Designing a minibinder against an Anaerotignum sensory transduction regulator

A phenylalanine sits in the middle of this mostly helical site, with charged side chains around it and a stretch of leucines farther along its helix. The target is a sensory transduction regulator from Anaerotignum, possibly one domain of it, and the binder has 94 residues. Every structure, gain, loss and tie described here is computed rather than measured.

Target sequence: MTIRDSFLAFADKNHLPVKEKQENGTSIFSFQISGEKGKYGAYAMCLEDERMLTFFVDCNIRVEESQRKIINTYLMELNYQLKMGTFQLDPTTGDITVRACQYIFGNEAEQKFLVERVVLLCGLIADHYCHDIIKHLPE

Starting binder: NETKKKIKSILSKFVALIIADVYDFAEARRKDDDDDDDDDEDEEEAVRIAKFLITETIVLVADVYGADADEFLPLYSDKGIRKLLKDFKKEKNR

Co-folded model of the target and the binder:
């Protein structure tokens, strides 16, 4: 079962509108995740040879250059406590994302759920912490 | 508290997905087999798969919210998981 197949099953089950593109045989899905506090752009990269899903959620937070050092300290504290999912700050743009890499293995039930879980869990992480991150920005 | 209530709600949603995926997998294997003894083995394998996925998911969700996973593990016993699978089968077969 391909990772692409597992992701499409998830998207169909949830009536999730997705845009797909192919880059060098890699399926990349773009879509939005709705949380309690916002809507987040997301990208899923299906690395079939590696059996890995690489997933990104845009937190919709852009940090000014002068504040990036302070925010990085806070993001590192959050990352230390997380078992899955990692906050990242783009050092050039200041954009904050949540990233995860999930090895997709097992029987078809496990493969489908591992895709579903990484997507939904990263959305929860972004939505849960977005306001706490903003509060750490100087005014 | 509100955090524990939210975690239980989120877990319920993940568990619903797990039950659906595990049911579909077990059903596909049952249709390929002609042996009646496989129904009991398929049910127990489905419970084991679901229990494994639920247990990992509890740990990951609790971690997001800084909560103790051990508080939520008892919510999903083997007996409870078996009931969830049977209830899903009834609903799917309507």
């Amino acid at each position: 079962m391909t990772i692409r197949d597992s992701f499409l099953a998830f998207a169909d089950k949830n009536h999730l509108p997705v845009k797909e593109k192919q880059e060098n045989g890699t399926s990349i899905f773009s879509f939005q995740i709705s949380g309690e506090k916002g809507k987040y752009g997301a990208y899923a990269m299906c690395l079939e040879d590696e059996r890995m899903l690489t997933f990104f959620v845009d937190c919709n937070i852009r940090v000014e250059e002068s504040q990036r050092k302070i925010i990085n300290t806070y993001l590192m504290e959050l990352n230390y406590q997380l078992k899955m999912g990692t906050f990242q700050l783009d050092p050039t743009t200041g954009d904050i994302t949540v990233r995860a890499c999930q090895y997709i293995f097992g029987n078809e039930a496990e493969q489908k759920f591992l895709v579903e879980r990484v997507v939904l869990l990263c959305g929860l992480i972004a939505d849960h912490y977005c306001h706490d991150i903003i509060k750490h920005l100087p005014e | 508290n509100e955090t524990k209530k939210k975690i239980k709600s989120i877990l319920s949603k993940f568990v619903a997905l797990i039950i659906a995926d595990v049911y579909d997998f077990a059903e596909a294997r049952r249709k390929d087999d002609d042996d009646d003894d496989d129904d009991d083995e398929d049910e127990e394998e489905a419970v084991r798969i679901a229990k494994f996925l639920i247990t990992e998911t509890i740990v990951l969700v609790a971690d997001v919210y800084g909560a103790d996973a051990d508080e939520f593990l008892p919510l999903y016993s083997d007996k409870g998981i078996r009931k969830l699978l049977k209830d899903f089968k009834k609903e799917k077969n309507r």

That phenylalanine is target F113, and binder helices 1 and 2 both lie against it. Each mutant is made from and compared with the template, meaning the best design so far.

The first mutant is D21L+E56S. Binder D21, on helix 1, forms a salt bridge with target K13 but sits near E116, while binder E56, on helix 2, pairs with target R117. The predicted outcome is a large decline in binding. L21 leans on target F113, and S56 hydrogen-bonds to R117. These contacts may be poor compensation for the lost charge pairs.

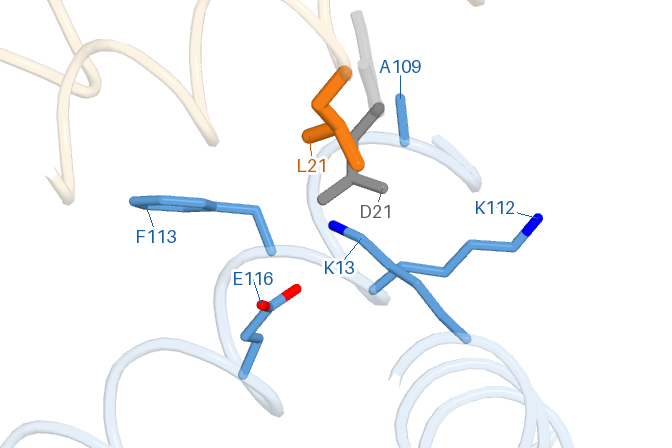
D21L near target K13, F113 and E116, with the old side chain gray, the new one orange and target residues blue. Dashes in these pictures mark polar contacts in a single prediction; a bond that most other predictions lack is treated as absent in the text.

Binder I10 rests on target L124, and binder V22 grazes target A109. If the binder takes on I10M+V22I, its engagement is predicted to be badly impaired. No reliable bound arrangement emerges, so contacts cannot explain why such mild substitutions cost so much.

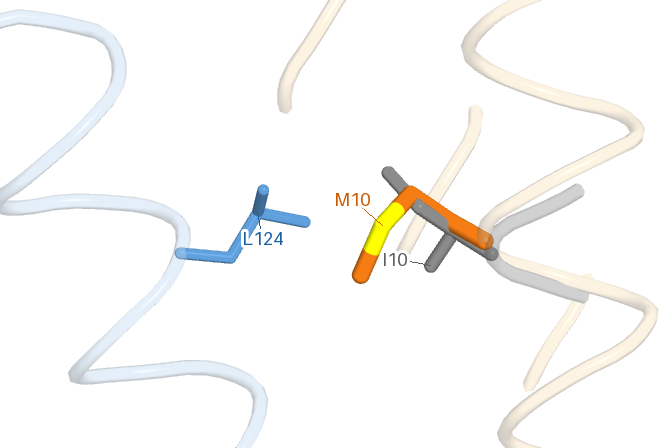
I10M beside target L124.

On helix 2, L60 lies against target M84, R117 and L121, and V64 against target L121 and I125. If L60R+V64P is introduced, binding is expected to weaken sharply. The binder's placement becomes uncertain. Either a charge in a greasy patch or a proline in a helix could be responsible.

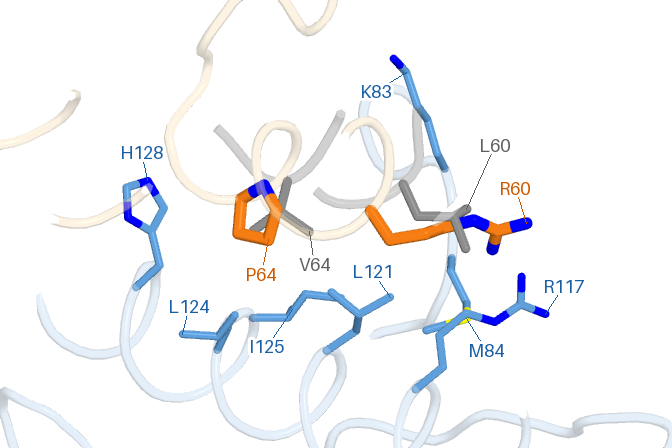
L60R+V64P among target M84, R117, L121 and I125.

Next comes T57V+L60F, replacing that same leucine and a threonine that touches target F113 and hydrogen-bonds to R117. The computed result is a steep decline, with no trustworthy pose. Valine lacks the hydroxyl and phenylalanine may be too bulky, but their effects cannot be separated.

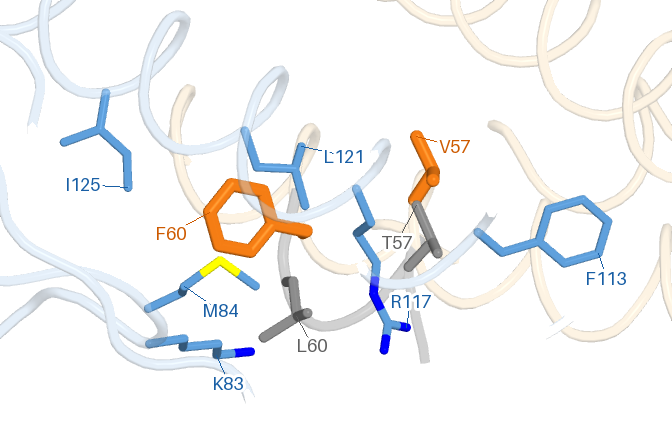
T57V+L60F with target M84, F113, R117 and L121.

Binder I18 contacts target F113, while binder D63 engages both the backbone and the charge of target K83. With I18V+D63E, modelled engagement is severely impaired, and the geometry is unresolved. Both substitutions preserve chemistry, which suggests that side-chain length matters at one or both positions.

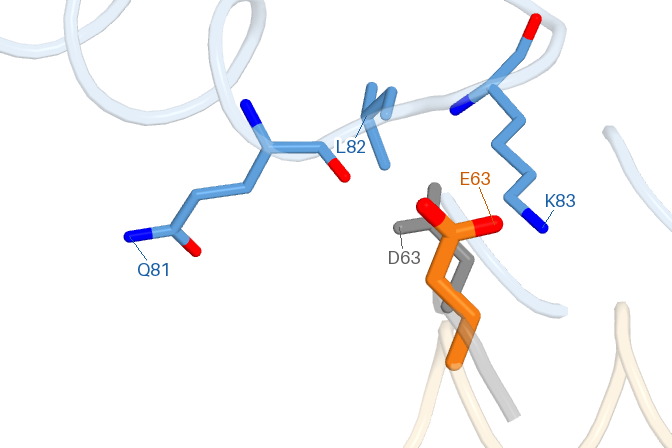
D63E beside target Q81, L82 and K83.

On helix 1, F14 spans target F113, R117, L120 and L124, and F25 covers target N107 and A109. Introduce F14L+F25R, and predicted binding weakens greatly. There is no dependable complex to inspect, though leucine may cover too little surface and arginine may replace the other ring poorly.

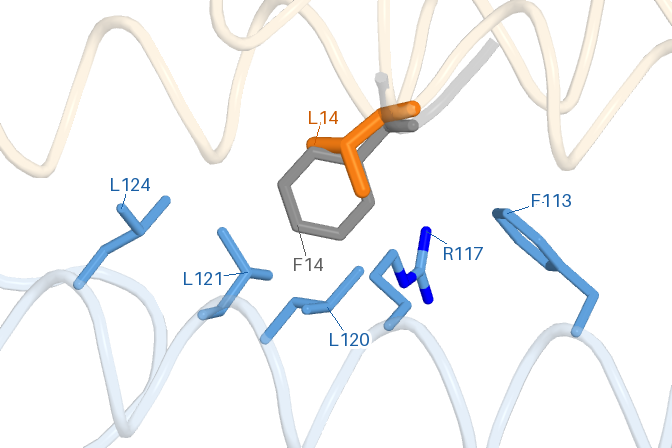
F14L against target F113, R117, L120 and L124.

The binder now receives D21L+F25D, changing the partner of target K13 and the ring over N107 and A109. The outcome is a large predicted decline. L21 touches target A109, E110 and F113, and D25 hydrogen-bonds to target N107 near the like charge of E110. Binder F14 and L53 both lose F113, so the central packing may be disturbed.

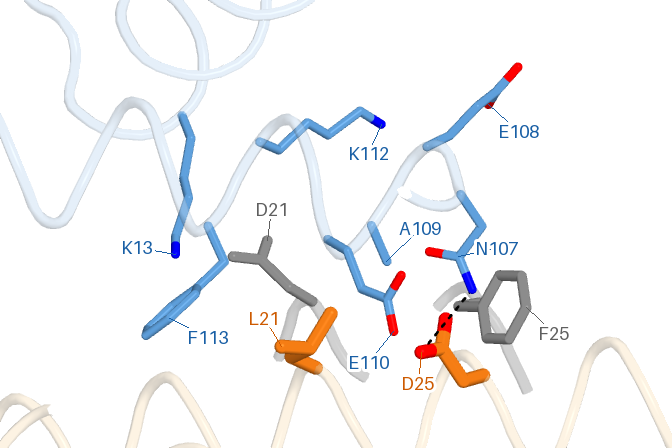
D21L+F25D near target K13, N107, E110 and F113.

D21Y+D63N replaces the aspartates paired with target K13 and K83. If the binder takes these on, its engagement is predicted to be enhanced, and this mutant becomes the template. Y21 lies along target K13, A109, K112 and F113, hydrogen-bonding to K13 and E116. N63 hydrogen-bonds to the target backbone at Q81 and K83. Tyrosine plausibly adds packing while relieving repulsion from E116, although the asparagine may share the credit.

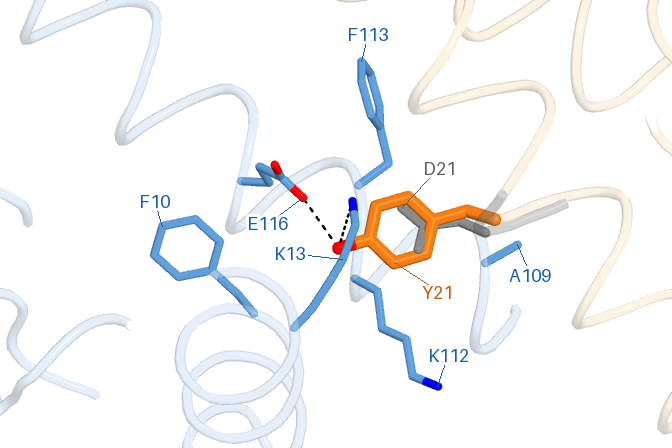
D21Y among target K13, A109, K112, F113 and E116.

Binder L17 touches target F113 and E116, and binder V59 touches target K83. If L17R+V59E is introduced, computed binding stays about the same, so the template is kept. R17 forms a salt bridge with E116, as does E59 with K83. However, R17 also approaches the positive target K13, which loses its hydrogen bond to binder Y21, so gains and costs may cancel.

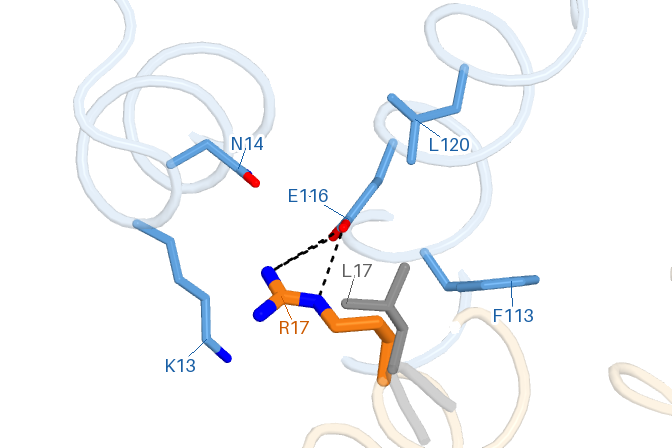
L17R near target K13, F113 and E116.

Another pair is F25R+F52S. Binder F25 covers target N107, E108 and A109, and F52, on helix 2, contacts target F105. The prediction is a large decline. R25 only brushes the target, S52 finds no lasting partner, and binder F14 and L17 come off target F113. Removing both rings may loosen the neighboring packing.

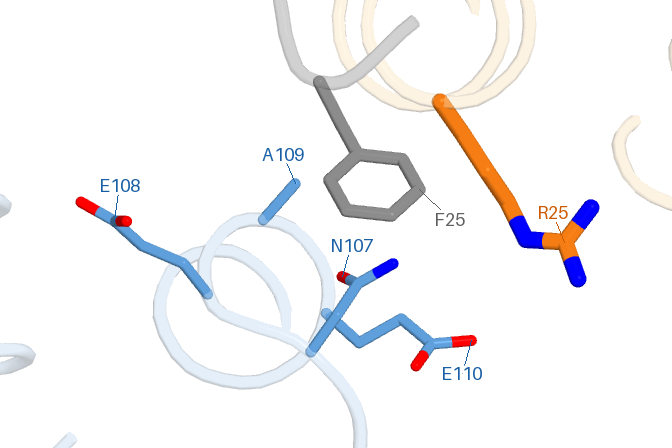
F25R beside target N107, E108, A109 and E110.

L17S+F52N+Y65F changes the leucine on target F113 and E116, the ring on target F105, and a helix 2 tyrosine on target H128. With these, engagement is expected to be enhanced, and all three enter the template. S17 hydrogen-bonds to target K13 and E116 while still touching F113. F65 reaches target L124 as well as H128, and N52 has no stable contact. Serine seems suited to the charged pair and phenylalanine to the greasy patch, but no substitution is tested alone.

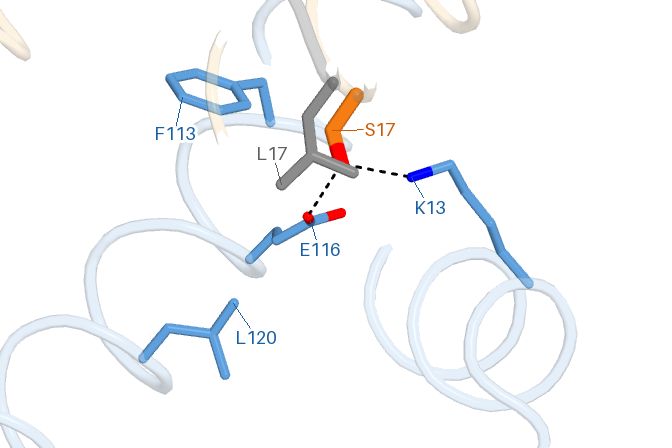
L17S with target K13, F113, E116 and L120.

Binder F25 now rests on target N107 and A109, while G80, on helix 4, has no regular partner. If F25D+G80E is introduced, predicted binding hardly moves and the template stands. D25 keeps A109 and hydrogen-bonds to N107, despite the nearby negative charge of target E108. The ring therefore looks dispensable here, which casts suspicion on the leucine in the earlier D21L+F25D, albeit in a different template.

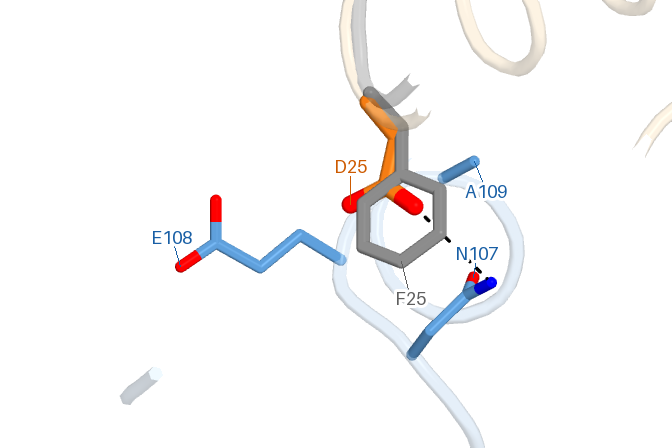
F25D near target N107, E108 and A109.

Y21D+N63D restores two starting residues, replacing the tyrosine bonded to target E116 and the asparagine bonded to the Q81 and K83 backbone. The modelled outcome is a decline. D21 keeps only target A109 and again sits near E116, while D63 regains the K83 salt bridge but loses Q81. This supports the tyrosine and asparagine as a pair without showing which matters more.

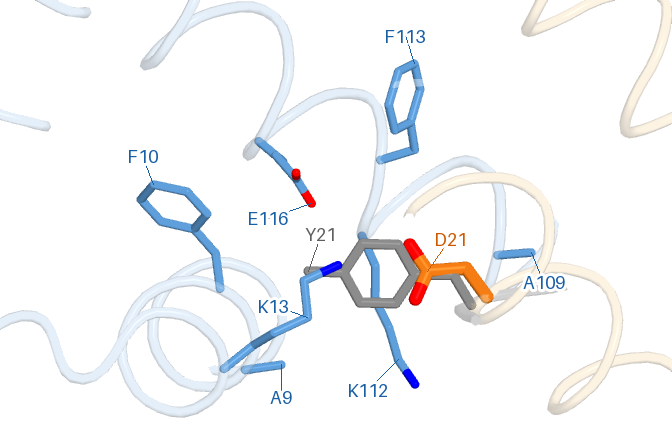
Y21D among target K13, A109, K112, F113 and E116.

Binder S17 bonds to target K13 and E116, E56 pairs with target R117, and L60 contacts target M84, R117 and L121. If the binder takes on S17A+E56M+L60V, predicted engagement is greatly impaired. A17 and M56 make only glancing contacts, and V60 keeps M84 and L121 but misses R117. Binder T57 also loses R117, and binder V64 loses L121, suggesting that helix 2 is less well seated.

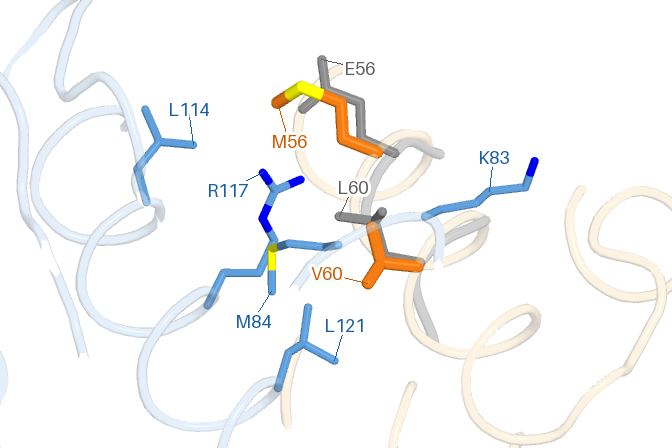
E56M+L60V with target M84, L114, R117 and L121.

Binder I18 meets target F113, I49 meets target E110, and F88, on helix 4, makes no consistent contact. Introduce I18L+I49L+F88Y, and binding is expected to stay about level, leaving the template unchanged. Both leucines keep the original partners and Y88 gains none. Positions 18 and 49 apparently accept a similarly sized hydrophobic residue.

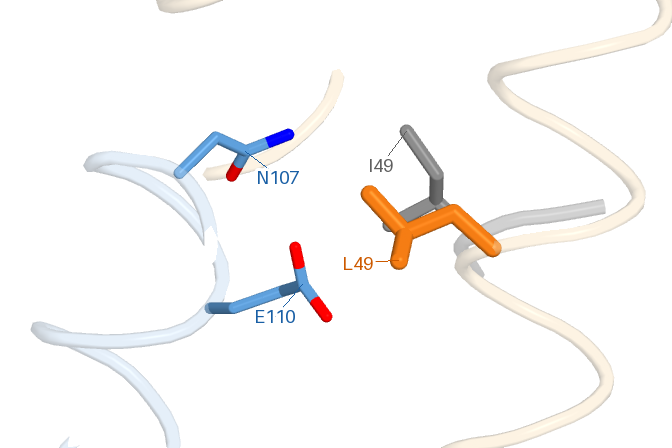
I49L beside target N107 and E110.

K6R+E56G alters the binder's salt bridges to target E36 and R117. The computed outcome is essentially no change, and neither substitution is kept. R6 maintains the E36 bridge, whereas G56 scarcely reaches R117. The bridge from position 56 thus seems to contribute little, unless the new arginine masks its loss.

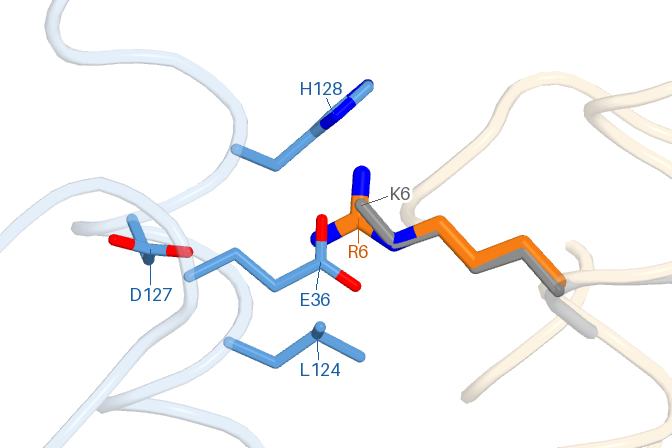
K6R near target E36, L124, D127 and H128.

Binder A20 skims target K13, while binder V64 nestles among target L121, L124, I125 and H128, its backbone bonded to Y129. With A20G+V64R, engagement is predicted to be heavily impaired, and the binder cannot be placed reliably. Arginine is probably too large and polar for that pocket, and glycine may also destabilize helix 1.

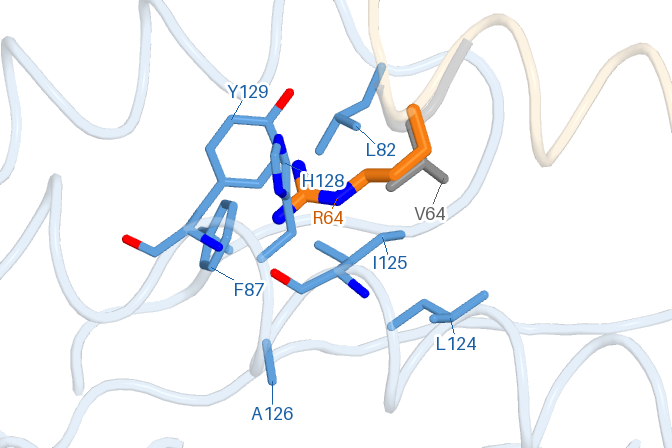
V64R laid onto the earlier design's pose, near target L124, I125, H128 and Y129.

F25Y+E56A changes the ring on target N107 and A109 and the glutamate paired with target R117. If these are introduced, modelled binding stays about the same, so the template remains. Y25 keeps the same neighbors and A56 has little contact with R117. This again suggests that the earlier losses involving position 56 owe more to the accompanying substitutions.

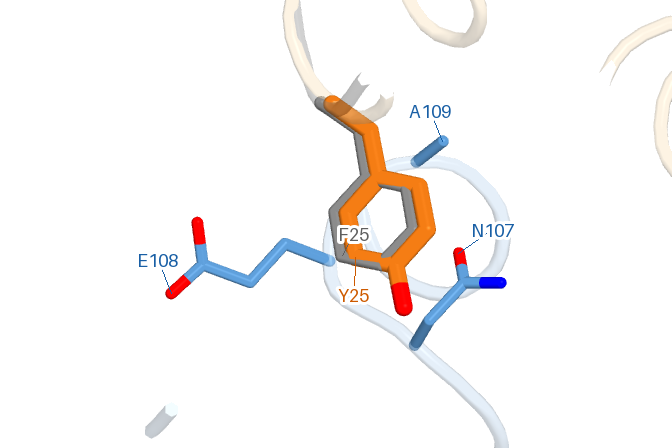
F25Y beside target N107, E108 and A109.

The best design overall carries L17S+D21Y+F52N+D63N+Y65F and is predicted to bind far better than the starting binder.

Final binder: NETKKKIKSILSKFVASIIAYVYDFAEARRKDDDDDDDDDEDEEEAVRIAKNLITETIVLVANVFGADADEFLPLYSDKGIRKLLKDFKKEKNR

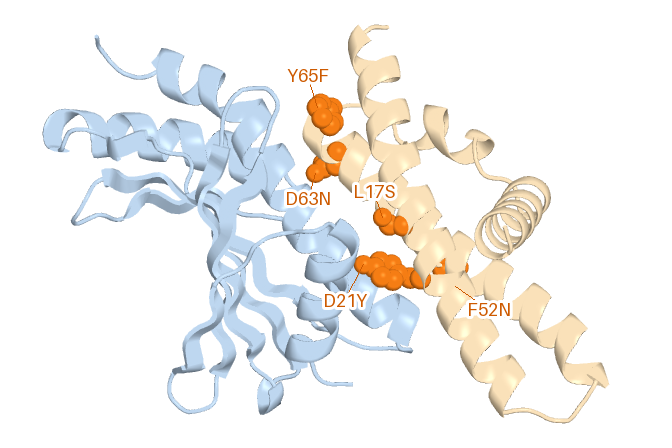
The whole final complex, with the target pale blue, the binder pale orange and side chains that differ from the start as orange spheres.

The predictions favor a closely fitted hydrophobic core. Binder F14, I18 and L53 gather around target F113, with T57 hydrogen-bonding to target R117. Binder I10, L60, V64 and F65 cover the surface formed by target M84, L121, L124, I125 and H128. At the edges, they favor uncharged hydrogen-bonding side chains: a small serine at 17 and a tyrosine at 21 facing target K13 and E116, and an asparagine at 63 facing the backbone of target Q81 and K83.

There appears to be room for arginine at binder position 6, leucine at 18 and 49, aspartate or tyrosine at 25, and alanine or glycine at 56. Extra salt bridges bring no clear predicted gain. Although every substitution is judged in combination, the predictions argue against shrinking binder F14, resizing or charging L60, putting proline or arginine at 64, and using leucine at 21 or arginine at 25.